# Designing a nanobody against an ArnR1-like winged helix-turn-helix protein

The target is an ArnR1-like winged helix-turn-helix domain-containing protein from unclassified Candidatus Bathyarchaeota.

Target sequence: MIEEKDPINSAVLVSKRSRLEIYLDVLQAIANGTSKATRIMYSANLSWKPLKETLTFLTEKGLIEVKKSRKSKRYYITPKGLRVLEYFKKLQEKIFSSS

Starting nanobody, numbered sequentially along the chain: EVQLVESGGGLVQAGDSLRLSCTASGRTSNIYIMAWFRQAPGKEREFVSVIRLEYGSTDYADSVRGRFSISADSAKNTVYLQMNSLKPEDTAVYYCAVGQSFLSLLVSRESRYNHWGQGTQVTVSS

Co-folded model of the target and the binder:
Amino acid sequence: MIEEKDPINSAVLVSKRSRLEIYLDVLQAIANGTSKATRIMYSANLSWKPLKETLTFLTEKGLIEVKKSRKSKRYYITPKGLRVLEYFKKLQEKIFSSS
Amino acid sequence: EVQLVESGGGLVQAGDSLRLSCTASGRTSNIYIMAWFRQAPGKEREFVSVIRLEYGSTDYADSVRGRFSISADSAKNTVYLQMNSLKPEDTAVYYCAVGQSFLSLLVSRESRYNHWGQGTQVTVSS
């Protein structure tokens, strides 16, 4: 029987957030009213590079929109983005409901 | 930043009950799950119980199912762990943890939790 292995193998078995999970965490942070990238980064527990990639992806798919002013970018959820969040909320209710 | 304060630990005898509480404060708007983990001396920290705050659904480690009950007061961002029929093997430091990920999957894994309390000692003597 294979006993517990070296730390590298253990770390590979430890689950990390998938790309989908990251997208949804960022999308939900924006839906909750977090509009500045530095605040979204903190709220979604991301570093800058994956945050930038995620914001680009979500914008390209029409789930969020960016509004620029003189000195800032702000990100806002779209109706499509809200629907995506709602579908995942309903899916989780069906999976995790005790009834 | 989220701050977690556990309380309710202590020394009890086998068969006794204890109730732990944990209150989250600070930026609590995106807390989706609250959980208890425990670490016995010389062992790795292990999952005990979780509640999904939006849905009220709960899960338990097999070793505590039927004896422990998790509940929440969502208005106060407080989670409770009612521990009944305590056994010496329940002796551990109990940690409160919160998860801020929208998808509440794989909730027994420590990597799902962003903030951790400092722990409260529970000692069960025979």
């Amino acid at each position: 029987m294979i006993e517990e292995k070296d730390p590298i193998n253990s770390a590979v078995l430890v689950s990390k957030r998938s790309r989908l999970e990251i997208y949804l965490d960022v999308l939900q942070a924006i839906a909750n009213g977090t509009s500045k990238a530095t605040r979204i980064m903190y709220s979604a527990n991301l570093s800058w590079k994956p945050l930038k990639e995620t914001l680009t992806f979500l914008t390209e798919k029409g789930l969020i929109e960016v509004k620029k002013s003189r000195k800032s970018k702000r990100y806002y959820i779209t109706p499509k983005g809200l629907r995506v969040l709602e579908y995942f909320k309903k899916l989780q209710e069906k999976i995790f409901s005790s009834s | 930043e989220v701050q977690l304060v556990e309380s309710g630990g202590g020394l009890v005898q086998a068969g006794d009950s204890l109730r732990l509480s944990c209150t989250a404060s600070g930026r609590t708007s995106n807390i989706y799950i609250m959980a208890w983990f425990r670490q016995a001396p010389g062992k790795e920290r292990e999952f005990v119980s979780v509640i999904r705050l939006e849905y009220g659904s709960t899960d338990y480690a097999d070793s505590v199912r039927g004896r422990f009950s998790i509940s929440a007061d969502s208005a106060k961002n407080t989670v409770y762990l009612q521990m009944n029929s305590l056994k010496p093997e329940d002796t551990a430091v109990y940690y409160c943890a919160v998860g801020q990920s929208f998808l509440s999957l794989l909730v027994s894994r420590e990597s799902r939790y962003n903030h951790w309390g400092q722990g409260t000692q529970v000692t069960v003597s025979s």

All structures and binding effects here are model predictions, and experiments might show otherwise.

## Arg52Lys and Phe102Leu

The nanobody's Arg52, in CDR2, rests on target Phe96. Its Phe102, in CDR3, lies against target Leu24, Gln28, Leu85, Phe88 and Lys89. Can lysine and leucine stand in?

Predicted binding is reduced, and the mutant has no reliable placement. Leucine may underfill the aromatic ring's site, but either swap could be responsible.

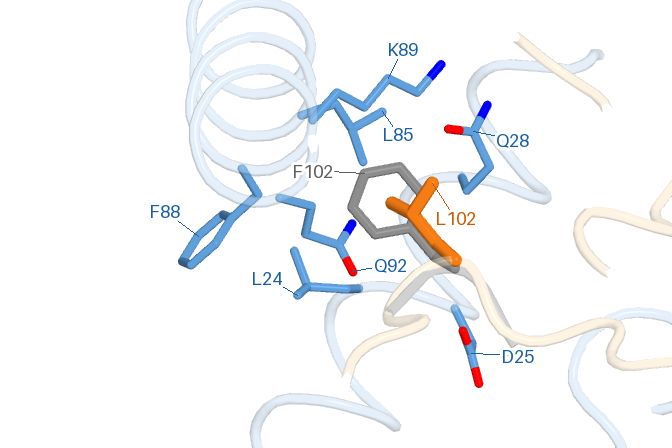
Phe102Leu near target Leu24, Leu85 and Phe88, with the old side chain gray, the new one orange and target residues blue. Throughout, dashed lines are the polar contacts of just the one model drawn; the text follows the consensus of the predictions, so the two can differ.

## Tyr55Phe and Arg109Pro

Tyr55 in CDR2 contacts target Gln92 and Glu93, while Arg109 in CDR3 grazes target Ser15. What follows from removing a hydroxyl and introducing a proline?

The predicted effect is negative, so the starting design remains the incumbent. With the mutant's position uncertain, no contacts explain why.

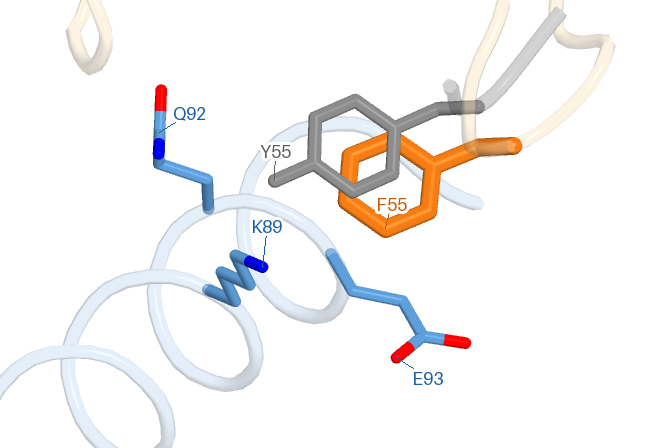
Tyr55Phe beside target Lys89, Gln92 and Glu93.

## Tyr55Trp

What if Tyr55, lying on target Gln92 and Glu93, becomes tryptophan?

Predicted binding is improved, and this mutant becomes the incumbent. Trp55 touches the same residues, so its broader ring probably covers this stretch of helix more fully.

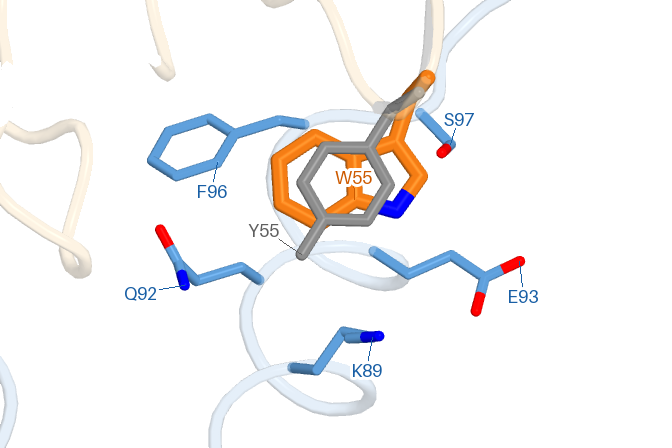
Tyr55Trp with target Gln92, Glu93 and Phe96.

## Glu54Gln and Arg109Pro

Glu54 in CDR2 forms a salt bridge with target Lys89, and Arg109 skims target Ser15. How does a neutral amide at 54 fare alongside proline at 109?

The pair is predicted to be harmful, and yields no dependable complex. Glutamine cannot make the salt bridge, and proline may distort CDR3, but their effects cannot be separated.

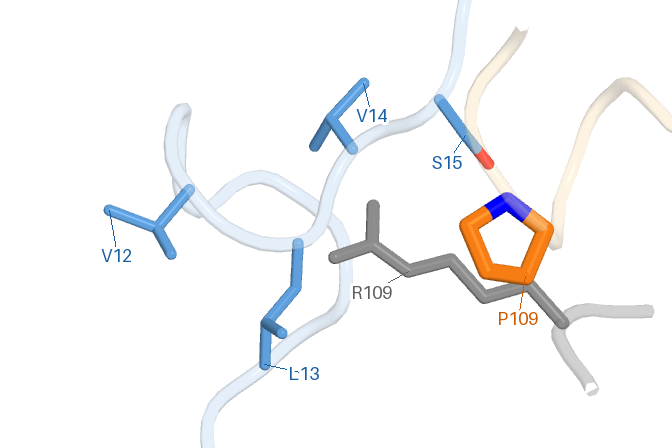
Arg109Pro, overlaid on the earlier design's pose, near target Val14 and Ser15.

## Arg27Gly and Ser104Lys

Arg27 in CDR1 leans on target Tyr42 but sits near the like-charged target Arg39. Ser104 in CDR3 hydrogen-bonds to target Gln92 through its backbone. What do glycine and lysine do here?

This mutant is predicted to bind more weakly. Lys104 keeps the backbone bond and Trp55 reaches target Phe96, but Gly27 loses contact and Ser101 no longer bonds to target Asp25. Those losses may outweigh any relief from repulsion.

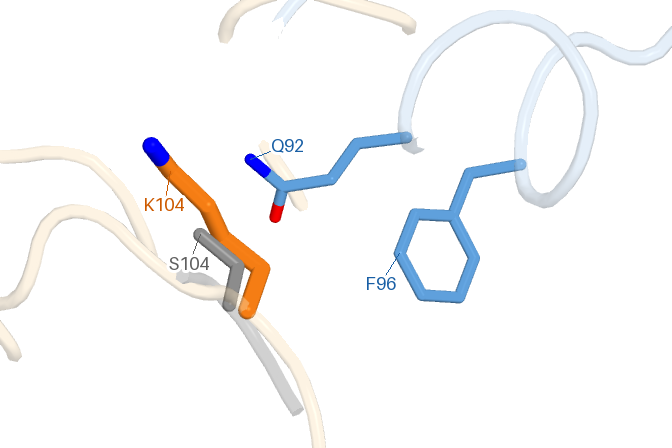
Ser104Lys beside target Gln92 and Phe96.

## Arg52Leu and Ser101Asn

Arg52 rests on target Phe96, and Ser101 in CDR3 hydrogen-bonds to target Asp25. Will leucine and asparagine serve?

Predicted binding is sharply reduced, and no trustworthy arrangement emerges. Both replacements look chemically plausible, so shape may matter, though neither swap is tested alone.

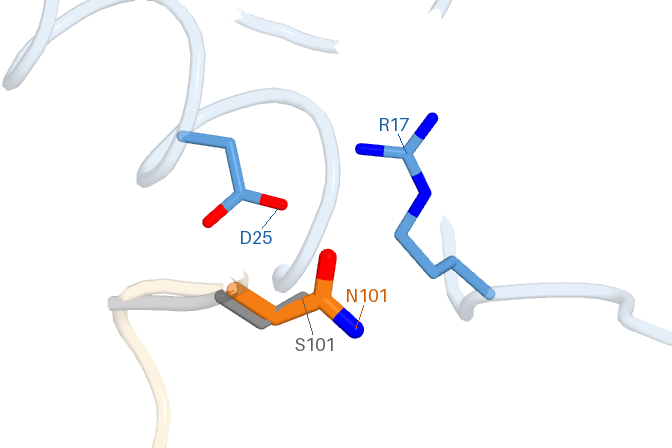
Ser101Asn near target Arg17 and Asp25.

## Ser57Ile and Ser111Asp

Ser57 in CDR2 touches target Phe96 and hydrogen-bonds to its backbone. Ser111 in CDR3 only brushes target Ser15. What happens with a hydrophobe at 57 and an acid at 111?

Predicted binding is greatly improved, and both swaps join Trp55 in the incumbent. Ile57 gives up the hydrogen bond but packs against target Phe96 and Ser97, while Asp111 settles onto target Ser15. Isoleucine plausibly suits the aromatic surface, and aspartate may suit a loop carrying target Lys16 and Arg17. The credit belongs to the pair.

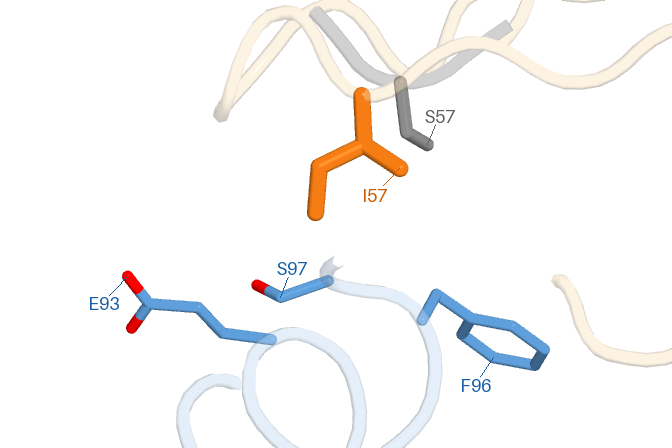
Ser57Ile with target Glu93, Phe96 and Ser97.

## Trp55Phe and Ser104Val

Trp55 now spans target Lys89, Gln92 and Glu93, and Ser104's backbone bonds to target Gln92. How do phenylalanine and valine compare?

Together they are predicted to be deleterious. Val104 keeps the bond and adds contact with target Phe96, but Phe55 retains only Glu93, and the nanobody's Arg27 approaches target Arg39. Lost coverage of the helix may contribute.

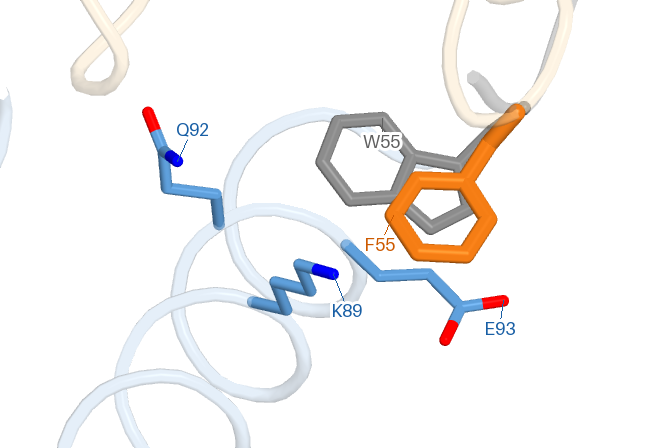
Trp55Phe beside target Lys89, Gln92 and Glu93.

## Phe102Tyr and Ser104Gln

Phe102 nestles among target Leu24, Gln28, Leu85 and Lys89, and its backbone, like Ser104's, bonds to target Gln92. What does adding a hydroxyl at 102 and an amide at 104 do?

Predicted binding is essentially unchanged, and the incumbent stays. The existing backbone bonds persist, and Tyr102 adds hydrogen bonds to the backbone of target Leu85 and Lys89. However, its packing on Lys89 goes, as does Leu105's on target Phe96, so gains and losses may cancel.

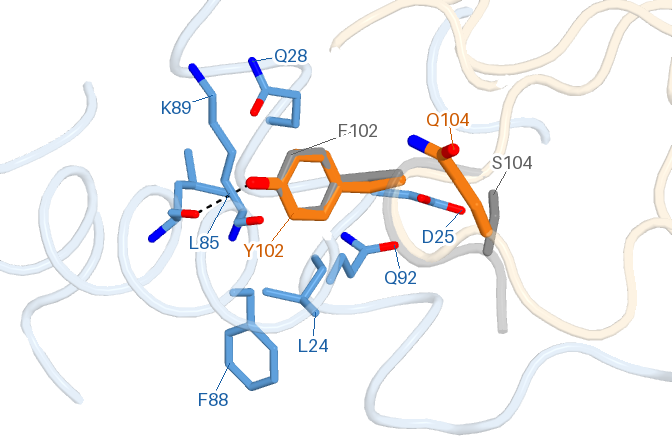
Phe102Tyr and Ser104Gln among target Leu24, Leu85, Lys89 and Gln92.

## Leu105Ala

Leu105 in CDR3 presses against target Phe96. What if it is trimmed to alanine?

The predicted effect is strongly negative. Ala105 hardly reaches the ring, which suggests that hydrophobic bulk against Phe96 is a mainstay of this interface.

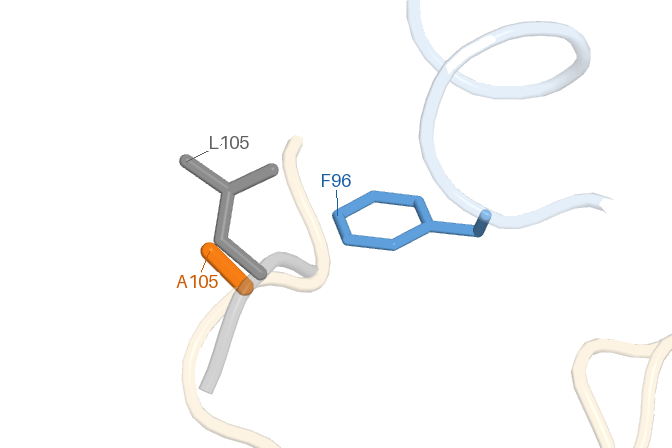
Leu105Ala next to target Phe96.

## Trp55Phe and Glu110Ala

Trp55 covers target Lys89, Gln92 and Glu93, whereas Glu110 in CDR3 has no lasting contact. How does shrinking both play out?

Predicted binding is reduced. Ala110 also stays clear of the target, while Phe55 loses Gln92 and Ile57 picks up target Glu93. The smaller ring is the likelier cause, though this pair cannot establish that.

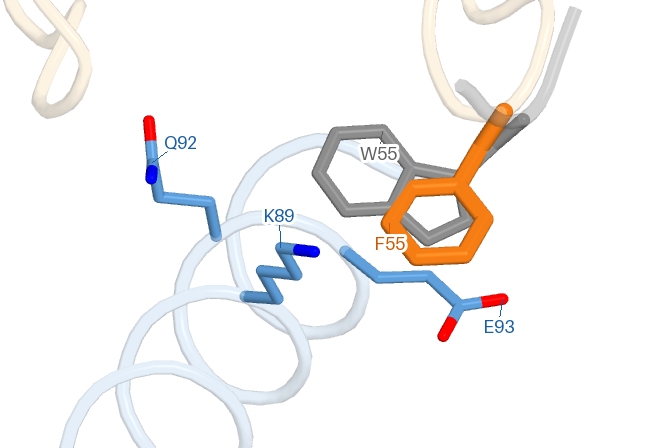
Trp55Phe with target Lys89, Gln92 and Glu93.

## Trp55Phe

What happens when phenylalanine replaces Trp55 on target Lys89, Gln92 and Glu93, with nothing else changed?

The swap is predicted to be harmful by itself. Contact with Gln92 again disappears, and Ile57's new contact with Glu93 evidently does not compensate. Since tryptophan also outperforms tyrosine, ring size seems to matter here.

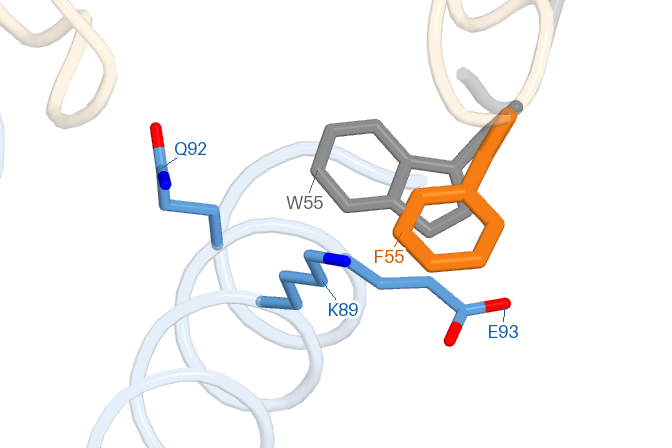
Trp55Phe alone, against target Lys89, Gln92 and Glu93.

## Ser29Asp and Glu110Ala

Neither Ser29 in CDR1 nor Glu110 touches the target consistently. Does adding a charge at one and removing it from the other matter?

The pair is predicted to be neutral and is not adopted. Asp29 merely grazes target Asn32 and Ala110 stays out of contact, so both are probably peripheral.

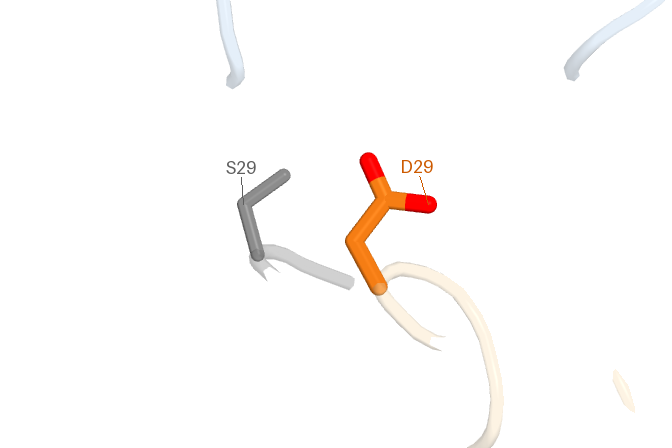
Ser29Asp, with no target residue close enough to draw.

## Glu110Ala

And what if only Glu110, which has no stable target partner, becomes alanine?

This is predicted to be harmless, with no gain to carry forward. Ala110 remains unengaged. CDR1's Arg27 and Asn30 lose their contacts with target Tyr42 and Ser43, hinting that these contribute little.

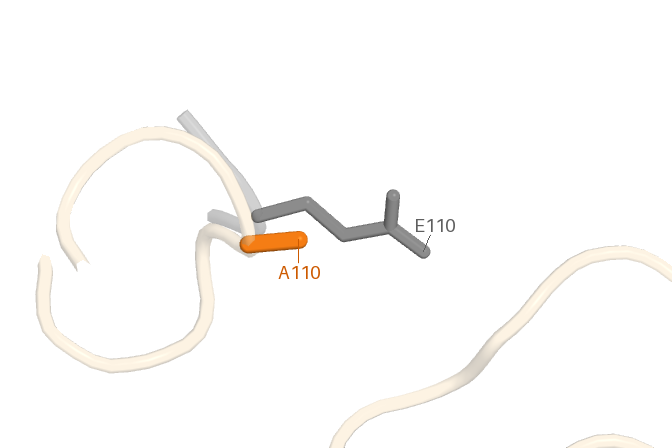
Glu110Ala, with no target residue within drawing range.

## Gly99Asn and Glu110Ala

Gly99, near the start of CDR3, also lacks a steady target contact. What does giving it a side chain do in combination with Glu110Ala?

The mutant is predicted to bind far more weakly. Neither new residue engages the target, so their contacts offer no explanation. Because Glu110Ala alone is neutral, suspicion falls on Gly99Asn: the loop may need glycine's small size or backbone freedom.

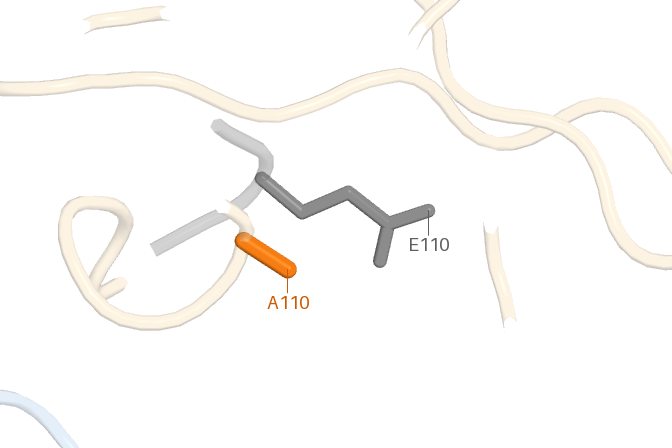
Glu110Ala in the double mutant, with no target residue near enough to show.

## Leu103Ser and Asp111Lys

Leu103 in CDR3 sits against target Leu20, Glu21, Leu24 and Gln92, and Asp111 against target Ser15. What comes of a small polar residue at 103 and a reversed charge at 111?

The pair is predicted to be highly deleterious. The nanobody shifts: Ser103 hydrogen-bonds to target Glu21 and Asp25, and Lys111 makes a backbone bond with Ser15. Meanwhile, Phe102 leaves target Leu24, Trp55 leaves target Glu93 and Ile57 leaves target Ser97. New polar bonds apparently cannot replace the packing, and lysine may also be unwelcome near target Lys16 and Arg17.

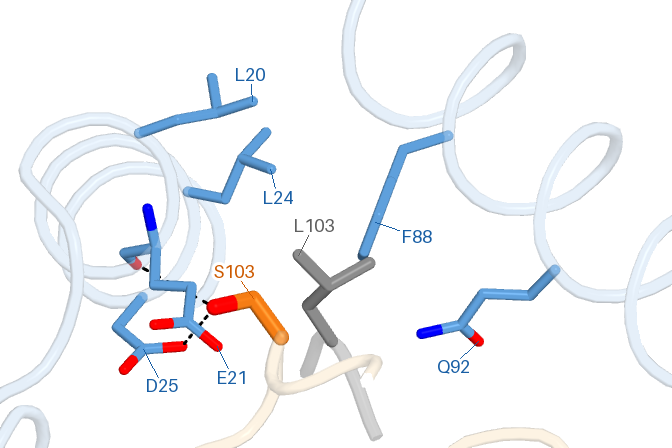
Leu103Ser among target Leu20, Glu21, Leu24 and Asp25.

## Ser101His and Arg112Tyr

Ser101 hydrogen-bonds to target Asp25, and Arg112 in CDR3 forms a salt bridge with target Glu21. Can aromatic side chains fill these roles?

Predicted binding is reduced. His101 keeps the Asp25 bond and touches target Arg17, but Tyr112 offers Glu21 only a hydrogen bond. Asp111 loses target Ser15, and Asn30 switches from target Ser43 to Asn32. The missing charge pair is one plausible cause.

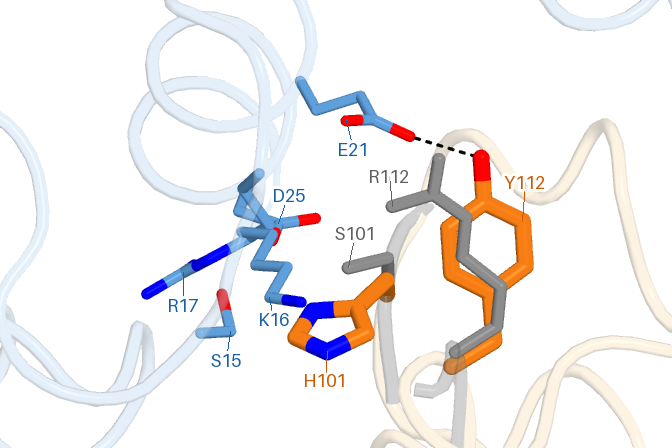
Ser101His and Arg112Tyr near target Arg17, Glu21 and Asp25.

## Arg109Asp

Arg109 makes glancing contact with target Ser15. What does reversing its charge do?

Predicted binding is about the same, so the incumbent stands. Asp109 has no steady contact, suggesting that charge here matters little. If the earlier prolines did harm, backbone restriction is the likelier reason.

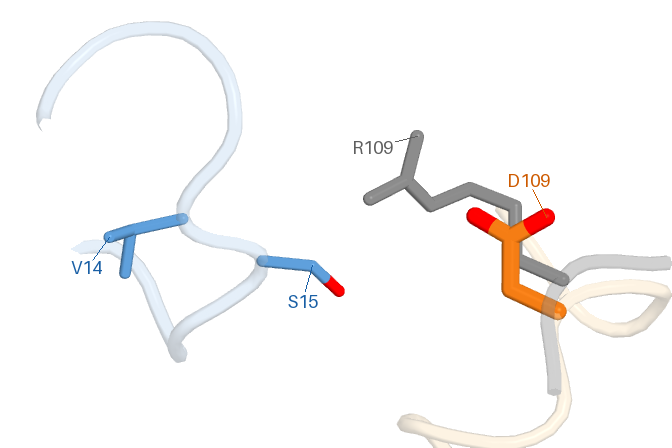
Arg109Asp near target Val14 and Ser15.

## What this target wants from a binder

The best design carries Tyr55Trp, Ser57Ile and Ser111Asp. Its predicted binding is greatly improved over the start, and its modelled interface is moderately confident.

Final sequence: EVQLVESGGGLVQAGDSLRLSCTASGRTSNIYIMAWFRQAPGKEREFVSVIRLEWGITDYADSVRGRFSISADSAKNTVYLQMNSLKPEDTAVYYCAVGQSFLSLLVSREDRYNHWGQGTQVTVSS

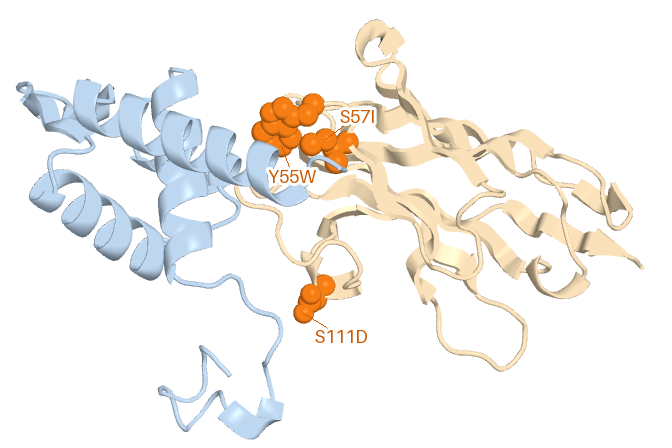
The final complex, with the target pale blue, the nanobody pale orange and side chains differing from the start as orange spheres.

The predictions favor broad packing on the target's helices. Single swaps give the clearest evidence, for tryptophan at nanobody position 55, across target Lys89, Gln92 and Glu93, and leucine at 105, against target Phe96. Paired swaps support an aromatic ring at 102 and leucine at 103 around target Leu24, along with Ile57 and Arg52 on Phe96 and Asp111 by target Ser15.

Around this core, the predictions favor keeping the nanobody's Glu54 paired with target Lys89, Arg112 with target Glu21, and Ser101 with target Asp25, although none is tested alone. Position 104 bonds through its backbone with every side chain tried, and positions 29, 109 and 110 tolerate charge changes.

The predictions argue against shrinking the hydrophobic anchors, trading their packing for hydrogen bonds and, less certainly, replacing Gly99 or putting proline at 109.